# Tuning a minibinder against holo-[acyl-carrier-protein] synthase

Target, from Oceanospirillaceae (possibly a single domain): MQPLFDSALDAAVVGVGTDILAVARIEAVLARTGERFARRILTPAELQLWQARGCPANFVAKQFAAKEALAKALGTGIGAGVSFQQMEVLRSAAGAPLVTLSGAAADHLQRLGGRQALISLSDDQGLILAFAVLSR

Starting binder, 88 residues: NAQEEFDREFKELTPEFKELFNELFSKLSPEFRRIVARAFNKALKKFFEIIRAIDPNDPDDRKELRKIAKKIAEKIAKQAEELEKKLQ

Backbone model:
Amino acid sequence: MQPLFDSALDAAVVGVGTDILAVARIEAVLARTGERFARRILTPAELQLWQARGCPANFVAKQFAAKEALAKALGTGIGAGVSFQQMEVLRSAAGAPLVTLSGAAADHLQRLGGRQALISLSDDQGLILAFAVLSR
Amino acid sequence: NAQEEFDREFKELTPEFKELFNELFSKLSPEFRRIVARAFNKALKKFFEIIRAIDPNDPDDRKELRKIAKKIAEKIAKQAEELEKKLQ
């Protein structure tokens, strides 16, 4: 079994996941399904923020990419008991992503020996990148 | 200010990341590579800001930072190649 990194950070990291997508993909899904897709991806708190901001497609795209990256970091992907609703990505007072896992997602984090999940997101010209790291 | 100090430190690493990006993203079309590299740089900077703010054991070693960035970039490069094919 190979470690993810060969450094001091490797000793603290128990999972890494990434995702990349075009906002246009999410725009197309929202055009076809309306709020149904967003309600499947966003937790109640995230849905309130999304609606307060005028329902921007890039908000949903960021949350979707973040949760896909988190699920990959858990080793499960979305499915087999791990769902979008078990992952909440909000902002701390300092503006950094604040990740809360629940249900099966939290159980898998604990199984890996992790104590927290970290997310980095970028949006550049309609391209979303998400990095997820699970740390001890 | 710790944020201003970090921004200066990260800027000094930018030339090393340019070489890394040219190597790993070489299969992408030039325009898509530029967009992916810029988005990757923004996400990587935010990632290191988070790590330094939360985990005091995160090393300030340029070699370790480059290794971490390379592993993440390899994952993104594969996904970006697949995305570009779908966009064509």
């Amino acid at each position: 079994m190979q470690p993810l990194f060969d450094s001091a950070l490797d000793a603290a990291v128990v999972g890494v996941g990434t995702d990349i997508l075009a906002v246009a993909r999410i725009e197309a899904v929202l055009a076809r399904t309306g709020e149904r897709f967003a309600r499947r991806i966003l937790t109640p708190a995230e849905l309130q923020l999304w609606q307060a901001r005028g329902c921007p497609a890039n908000f949903v795209a960021k949350q979707f990419a973040a949760k896909e990256a988190l699920a990959k970091a858990l080793g499960t992907g979305i499915g087999a008991g791990v769902s979008f609703q078990q992952m909440e990505v909000l902002r701390s007072a300092a503006g950094a992503p604040l990740v809360t896992l629940s249900g099966a997602a939290a159980d898998h984090l604990q199984r890996l020996g992790g104590r927290q999940a970290l997310i980095s997101l970028s949006d550049d010209q309609g391209l979303i990148l998400a990095f997820a790291v699970l740390s001890r | 200010n710790a944020q201003e100090e970090f921004d200066r430190e990260f800027k000094e690493l930018t030339p090393e990341f340019k070489e890394l990006f040219n190597e790993l993203f070489s299969k992408l079309s030039p325009e898509f590579r530029r967009i992916v590299a810029r988005a990757f740089n923004k996400a990587l900077k935010k990632f290191f800001e988070i790590i330094r703010a939360i985990d005091p054991n995160d090393p300030d070693d340029r070699k370790e930072l480059r290794k971490i960035a390379k592993k993440i970039a390899e994952k993104i490069a594969k996904q970006a190649e697949e995305l570009e094919k779908k966009l064509q």

The site is mostly β-strand, with hydrophobic target residues L127, L129, F131 and V133 beside polar S120, S122 and D124. Binder helix 2 lies across these, while helix 3 meets the target's V16–L21 stretch and its N-terminal segment around F5.

All structures and binding effects here are computed predictions, not laboratory measurements. Changes are always to the binder, and each mutant is built on and compared with the baseline, the best design so far.

## Mutant 1

The changes are A to I at position 43 and K to Y at position 71. A43 touches target F131 and hydrogen-bonds through its backbone to target S120, while K71 rests against target F5.

Think of the pair as a predicted downgrade to binding. The mutant cannot be placed reliably on the target. Crowding at position 43 is plausible, but neither change is isolated.

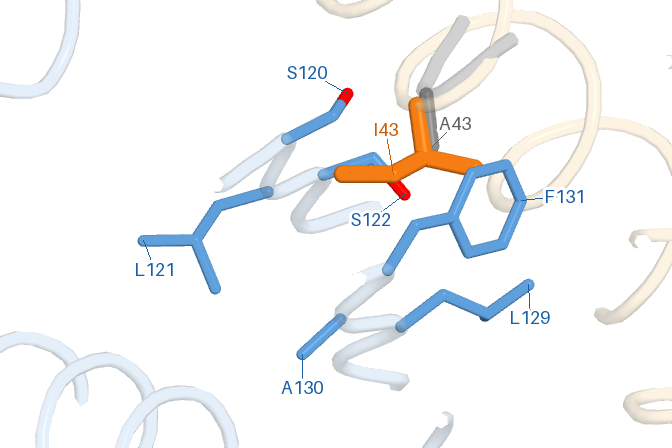
A to I at position 43, overlaid on the baseline pose near target S120 and F131, with the old side chain gray, the new one orange and target residues blue. In every panel, a dashed line is a polar contact in that particular model; only those that persist from model to model count as bonds in the text.

## Mutant 2

A to E at position 43 replaces the same alanine beside target S120 and F131.

The model suggests that this leaves affinity lower than before. No dependable pose emerges, but glutamate probably brings too much bulk, along with a charge that is costly to bury.

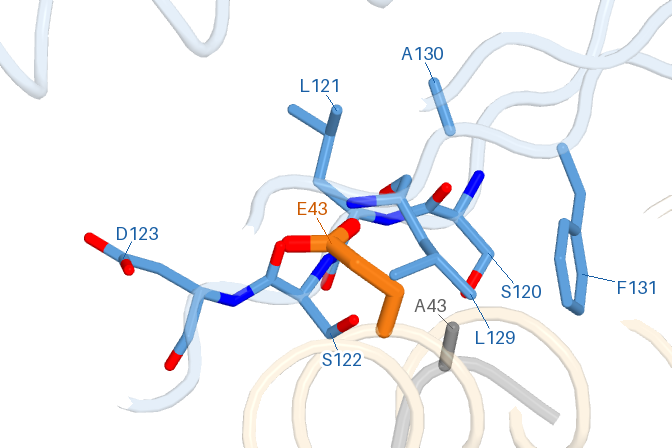
A to E at position 43, overlaid on the baseline pose near target S120, S122 and F131.

## Mutant 3

F to V at position 47 removes a ring that lies against target F131 and V133.

Engineered into the baseline, the change loosens predicted binding. The binder's placement becomes uncertain; valine may be too short to cover this hydrophobic patch.

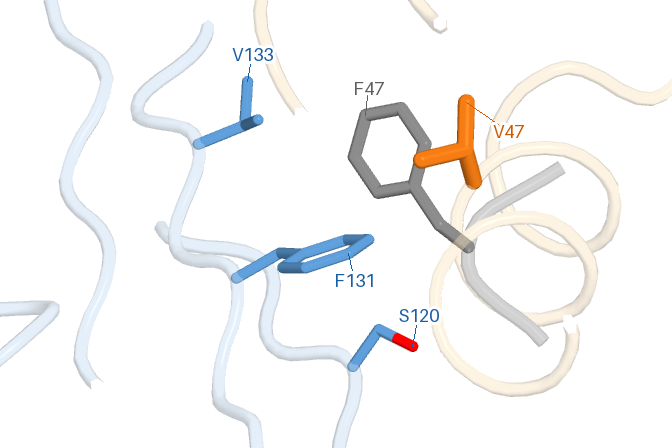
F to V at position 47, overlaid on the baseline pose near target S120, F131 and V133.

## Mutant 4

This mutant combines K to E at position 71, I to F at position 72 and K to R at position 75. On the target, these positions initially touch F5, F131, and V16 with T18, respectively.

Predicted binding improves, and this becomes the baseline. E71 meets target V16, R75 keeps target T18, and F72 spans target V16, T18, F131 and V133. The ring's wider coverage may explain the gain, though the three contributions cannot be separated.

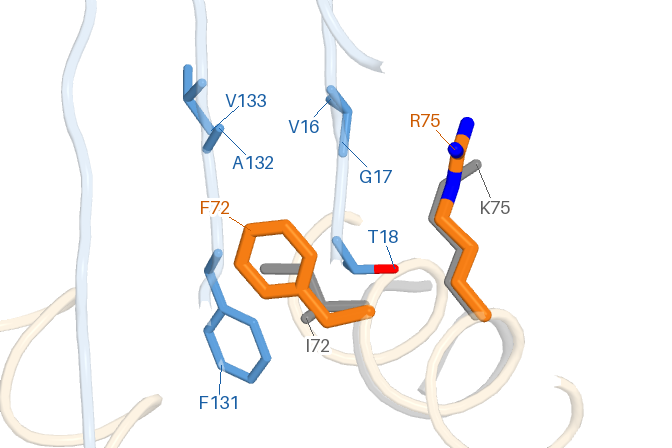
I to F at position 72 and K to R at position 75, with target V16, T18, F131 and V133.

## Mutant 5

K to I at position 67 replaces a lysine that now leans on target F5.

Think of this as a large downgrade to predicted binding. With no trustworthy pose, the cause is unclear. Branched isoleucine may fail to reproduce the flexible lysine's fit in this baseline.

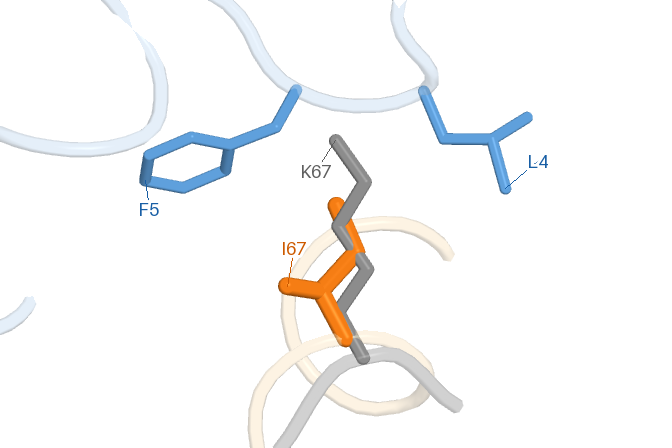
K to I at position 67, with target L4 and F5.

## Mutant 6

A to Q at position 43 lengthens the side chain next to target S120 and F131.

The model suggests that affinity ends up lower. Q43 hydrogen-bonds to target S120 and touches target L121, S122, L129 and F131. These added contacts apparently do not repay the cost of fitting a longer side chain between helix and sheet.

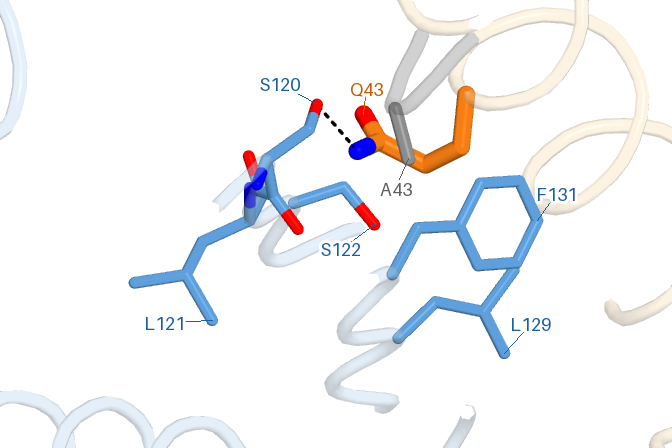
A to Q at position 43, with target S120, L121, S122, L129 and F131.

## Mutant 7

The changes are E to D at position 64, I to Q at position 76 and A to M at position 80. E64 touches target F5, S7, L9 and the like-charged D10. I76 contacts target T18, I20, L129 and F131, and A80 grazes target I20.

Together they greatly loosen modelled binding, leaving no reliable pose. A long polar side chain in the hydrophobic surroundings of position 76 is one suspect, and added bulk at 80 is another.

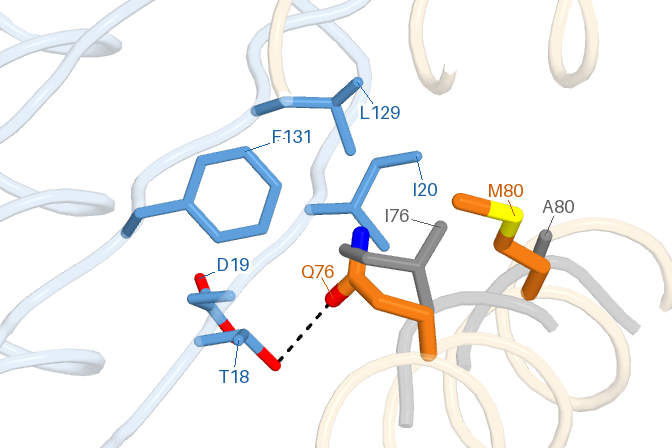
I to Q at position 76 and A to M at position 80, with target T18, I20, L129 and F131.

## Mutant 8

I to K at position 35 puts a charge where isoleucine meets target L127.

Predicted binding improves greatly, and K35 joins the baseline. It only brushes target D124, Q125 and L127, while binder V36 gains contact with target I20. Lysine may suit this polar, acidic edge, but such light contacts do not fully explain the gain.

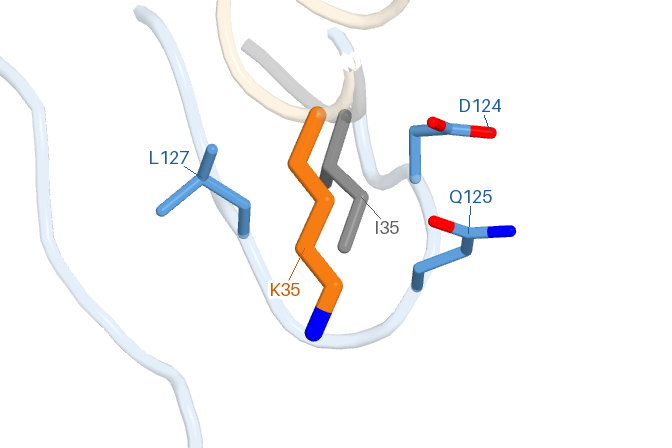
I to K at position 35, with target D124, Q125 and L127.

## Mutant 9

A to E at position 43 is made in the new baseline, where alanine still contacts target S120 and F131.

Think of it as a major predicted downgrade. E43 hydrogen-bonds to target S120 and the L121 backbone, but the binder shifts. Its R38 and K42 lose packing against target D124, and A39 loses its backbone hydrogen bond to target S122. Making room for glutamate seems to unseat its neighbours.

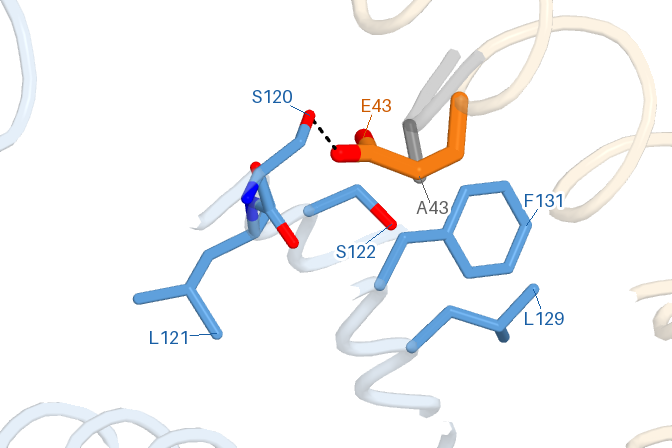
A to E at position 43, with target S120, L121 and F131.

## Mutant 10

This mutant pairs A to I at position 39 with I to T at position 76. A39 touches target L129 and hydrogen-bonds through its backbone to target S122. I76 contacts target T18, I20, L129 and F131.

The model suggests higher affinity, and both changes are carried forward. I39 reaches target S122–D124 and L127–L129, whereas T76 keeps only target L129. Binder K42 trades its salt bridge with target D124 for a hydrogen bond to the D123 backbone, and V36 loses target I20. Isoleucine probably fills spare room at 39, although neither change is tested alone.

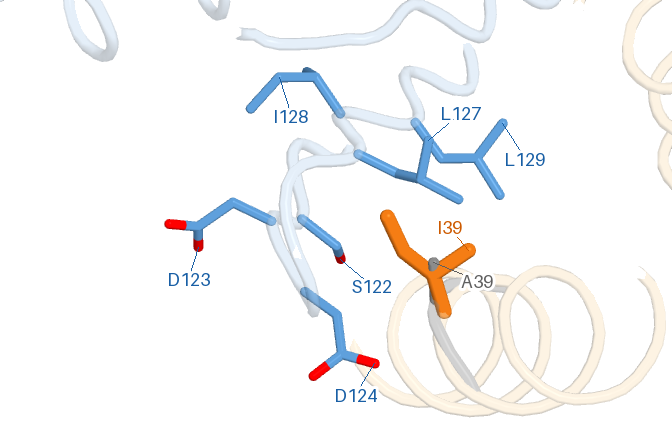
A to I at position 39, with target S122, D124, L127 and L129.

## Mutant 11

The changes are F to I at position 47 and D to L at position 55. F47 contacts target S120, F131 and V133, while loop residue D55 has no steady partner.

Predicted binding is roughly preserved, and the baseline stands. I47 keeps the same partners, and L55 skims target A12. Position 47 appears to need sufficient hydrophobic bulk more than a ring.

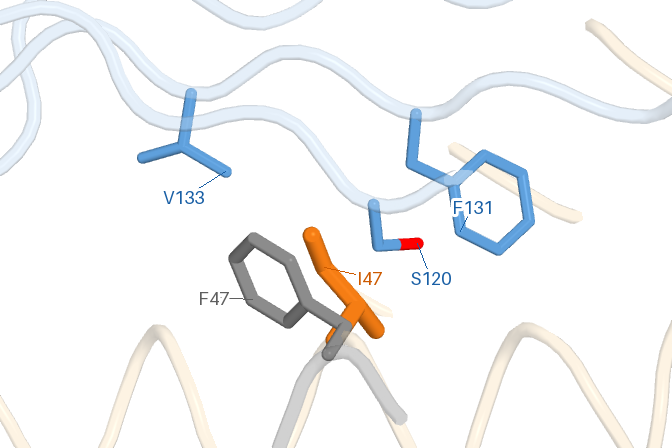
F to I at position 47, with target S120, F131 and V133.

## Mutant 12

D to N at position 58 neutralizes a loop residue with no lasting target contact.

Computed binding remains comparable, so the change is not kept. N58 touches target S7, a peripheral contact that seems to add little.

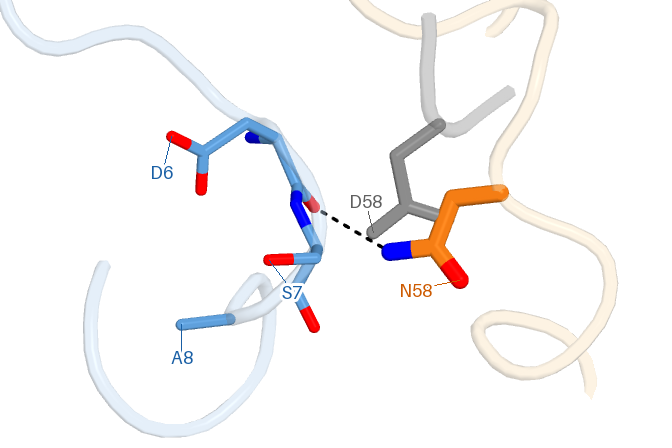
D to N at position 58, with target D6, S7 and A8.

## Mutant 13

I to E at position 51 accompanies Q to K at position 79. I51 lightly touches target L118. Q79 hydrogen-bonds to the target's T18 side chain and the backbone of T18 and D19.

Think of the pair as a steep downgrade in expected binding. E51 meets target L9, and K79 forms a salt bridge with target D19 but sits near the target's positive K72. Binder F47 loses target F131, and binder F72 loses target T18. Lost hydrogen bonds and repulsion may outweigh the salt bridge, though E51 could share the blame.

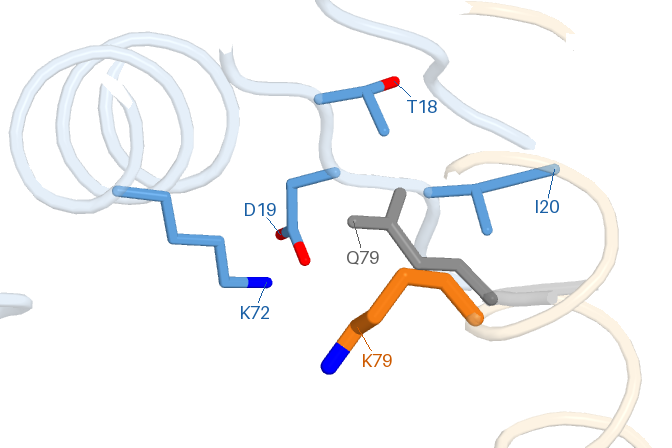
Q to K at position 79, with target T18, D19 and K72.

## Mutant 14

The changes are A to E at position 43, K to I at position 67 and E to I at position 81. A43 touches target L129 and F131, and its backbone hydrogen-bonds to target S120 and S122. Neither K67 nor E81 has a steady contact in this baseline.

The model suggests far lower affinity. E43 hydrogen-bonds to both serines, but the pose shifts. Neither isoleucine engages the target, so glutamate is the likeliest cause, consistent with mutants 2 and 9.

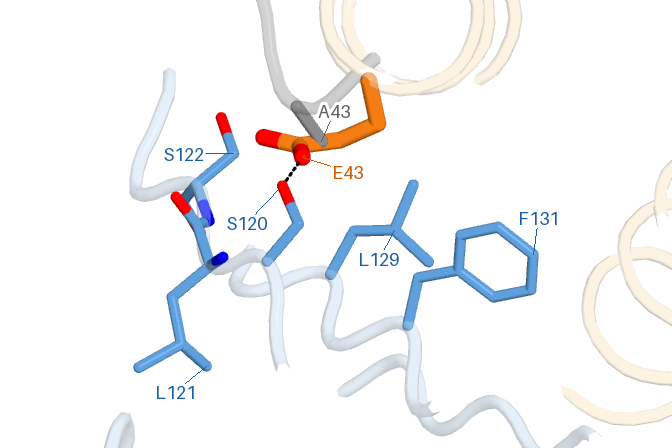
A to E at position 43, with target S120, S122 and L129.

## Mutant 15

A to P at position 53 and K to I at position 67 replace residues that lack persistent target contacts.

Built into the baseline, the pair roughly preserves predicted binding and is not retained. P53 stays clear of the target and I67 meets target L9, while binder I54 and E71 lose target L118 and V16, respectively. In contrast to mutant 5, K67 has no contact to give up, which may explain the tolerance.

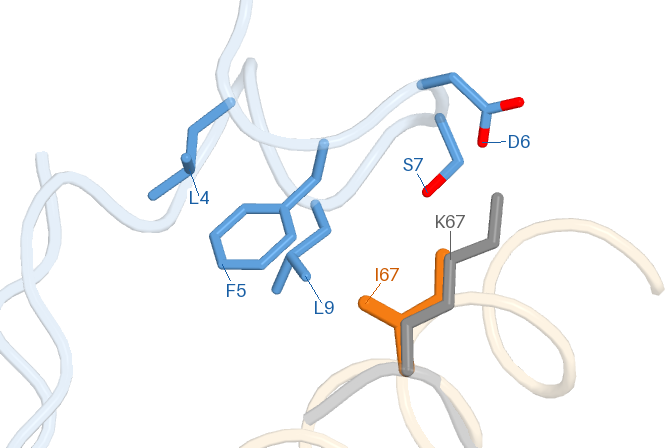
K to I at position 67, with target F5 and L9.

## Mutant 16

A to Y at position 43 places a ring where alanine meets target S120, S122, L129 and F131.

Predicted binding deteriorates sharply. Y43 keeps the hydrophobic partners but loses the backbone hydrogen bonds to the serines, and binder F40, K42 and F47 also give up contacts. The ring likely props the helix away from the sheet.

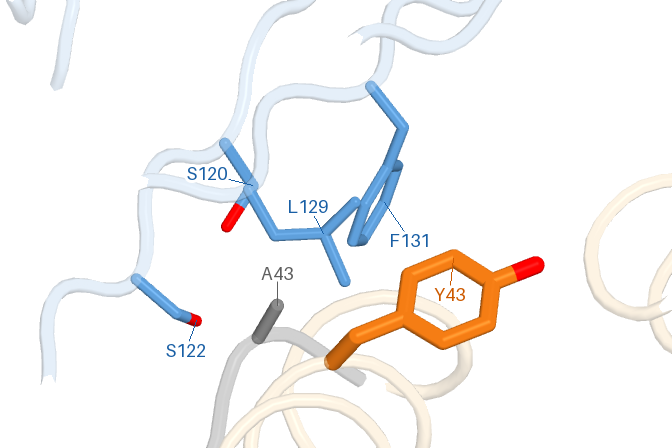
A to Y at position 43, with target S120, S122, L129 and F131.

## What the target wants

The best design is mutant 10, predicted to bind far better than the start. It carries K35, I39, E71, F72, R75 and T76.

Final binder: NAQEEFDREFKELTPEFKELFNELFSKLSPEFRRKVARIFNKALKKFFEIIRAIDPNDPDDRKELRKIAKEFAERTAKQAEELEKKLQ

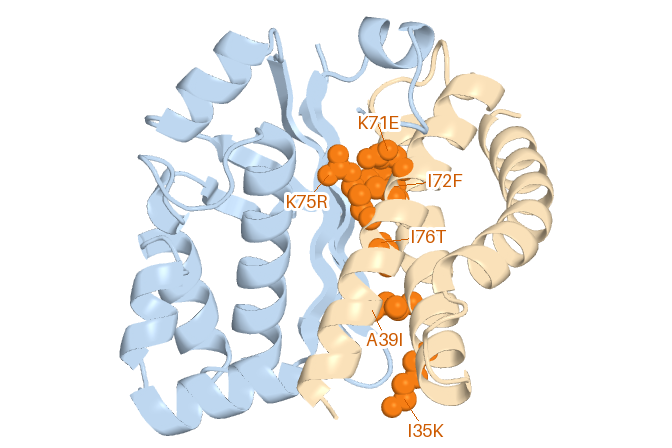
The final complex, with the target pale blue, the binder pale orange and side chains that differ from the start as orange spheres.

The predictions favor a hydrophobic binder face of I39, F40, L44, F47 and F72 over the target strand bearing L127, L129, F131 and V133, although I39 and F72 are tested only alongside other changes. Position 47 appears to accept isoleucine, while valine fares worse. In the middle of this face, position 43 is best left as alanine, whose small size seems to let the backbone reach target S120 and S122.

At the edges, the predictions favor lysine at 35 near target D124, and probably glutamine at 79 to hydrogen-bond with the target's T18–D19 backbone. Changes at loop positions 55 and 58 offer little. They argue most clearly against larger residues at 43, even those that add hydrogen bonds, and more tentatively against glutamine at 76 or a positive charge at 79 beside target K72.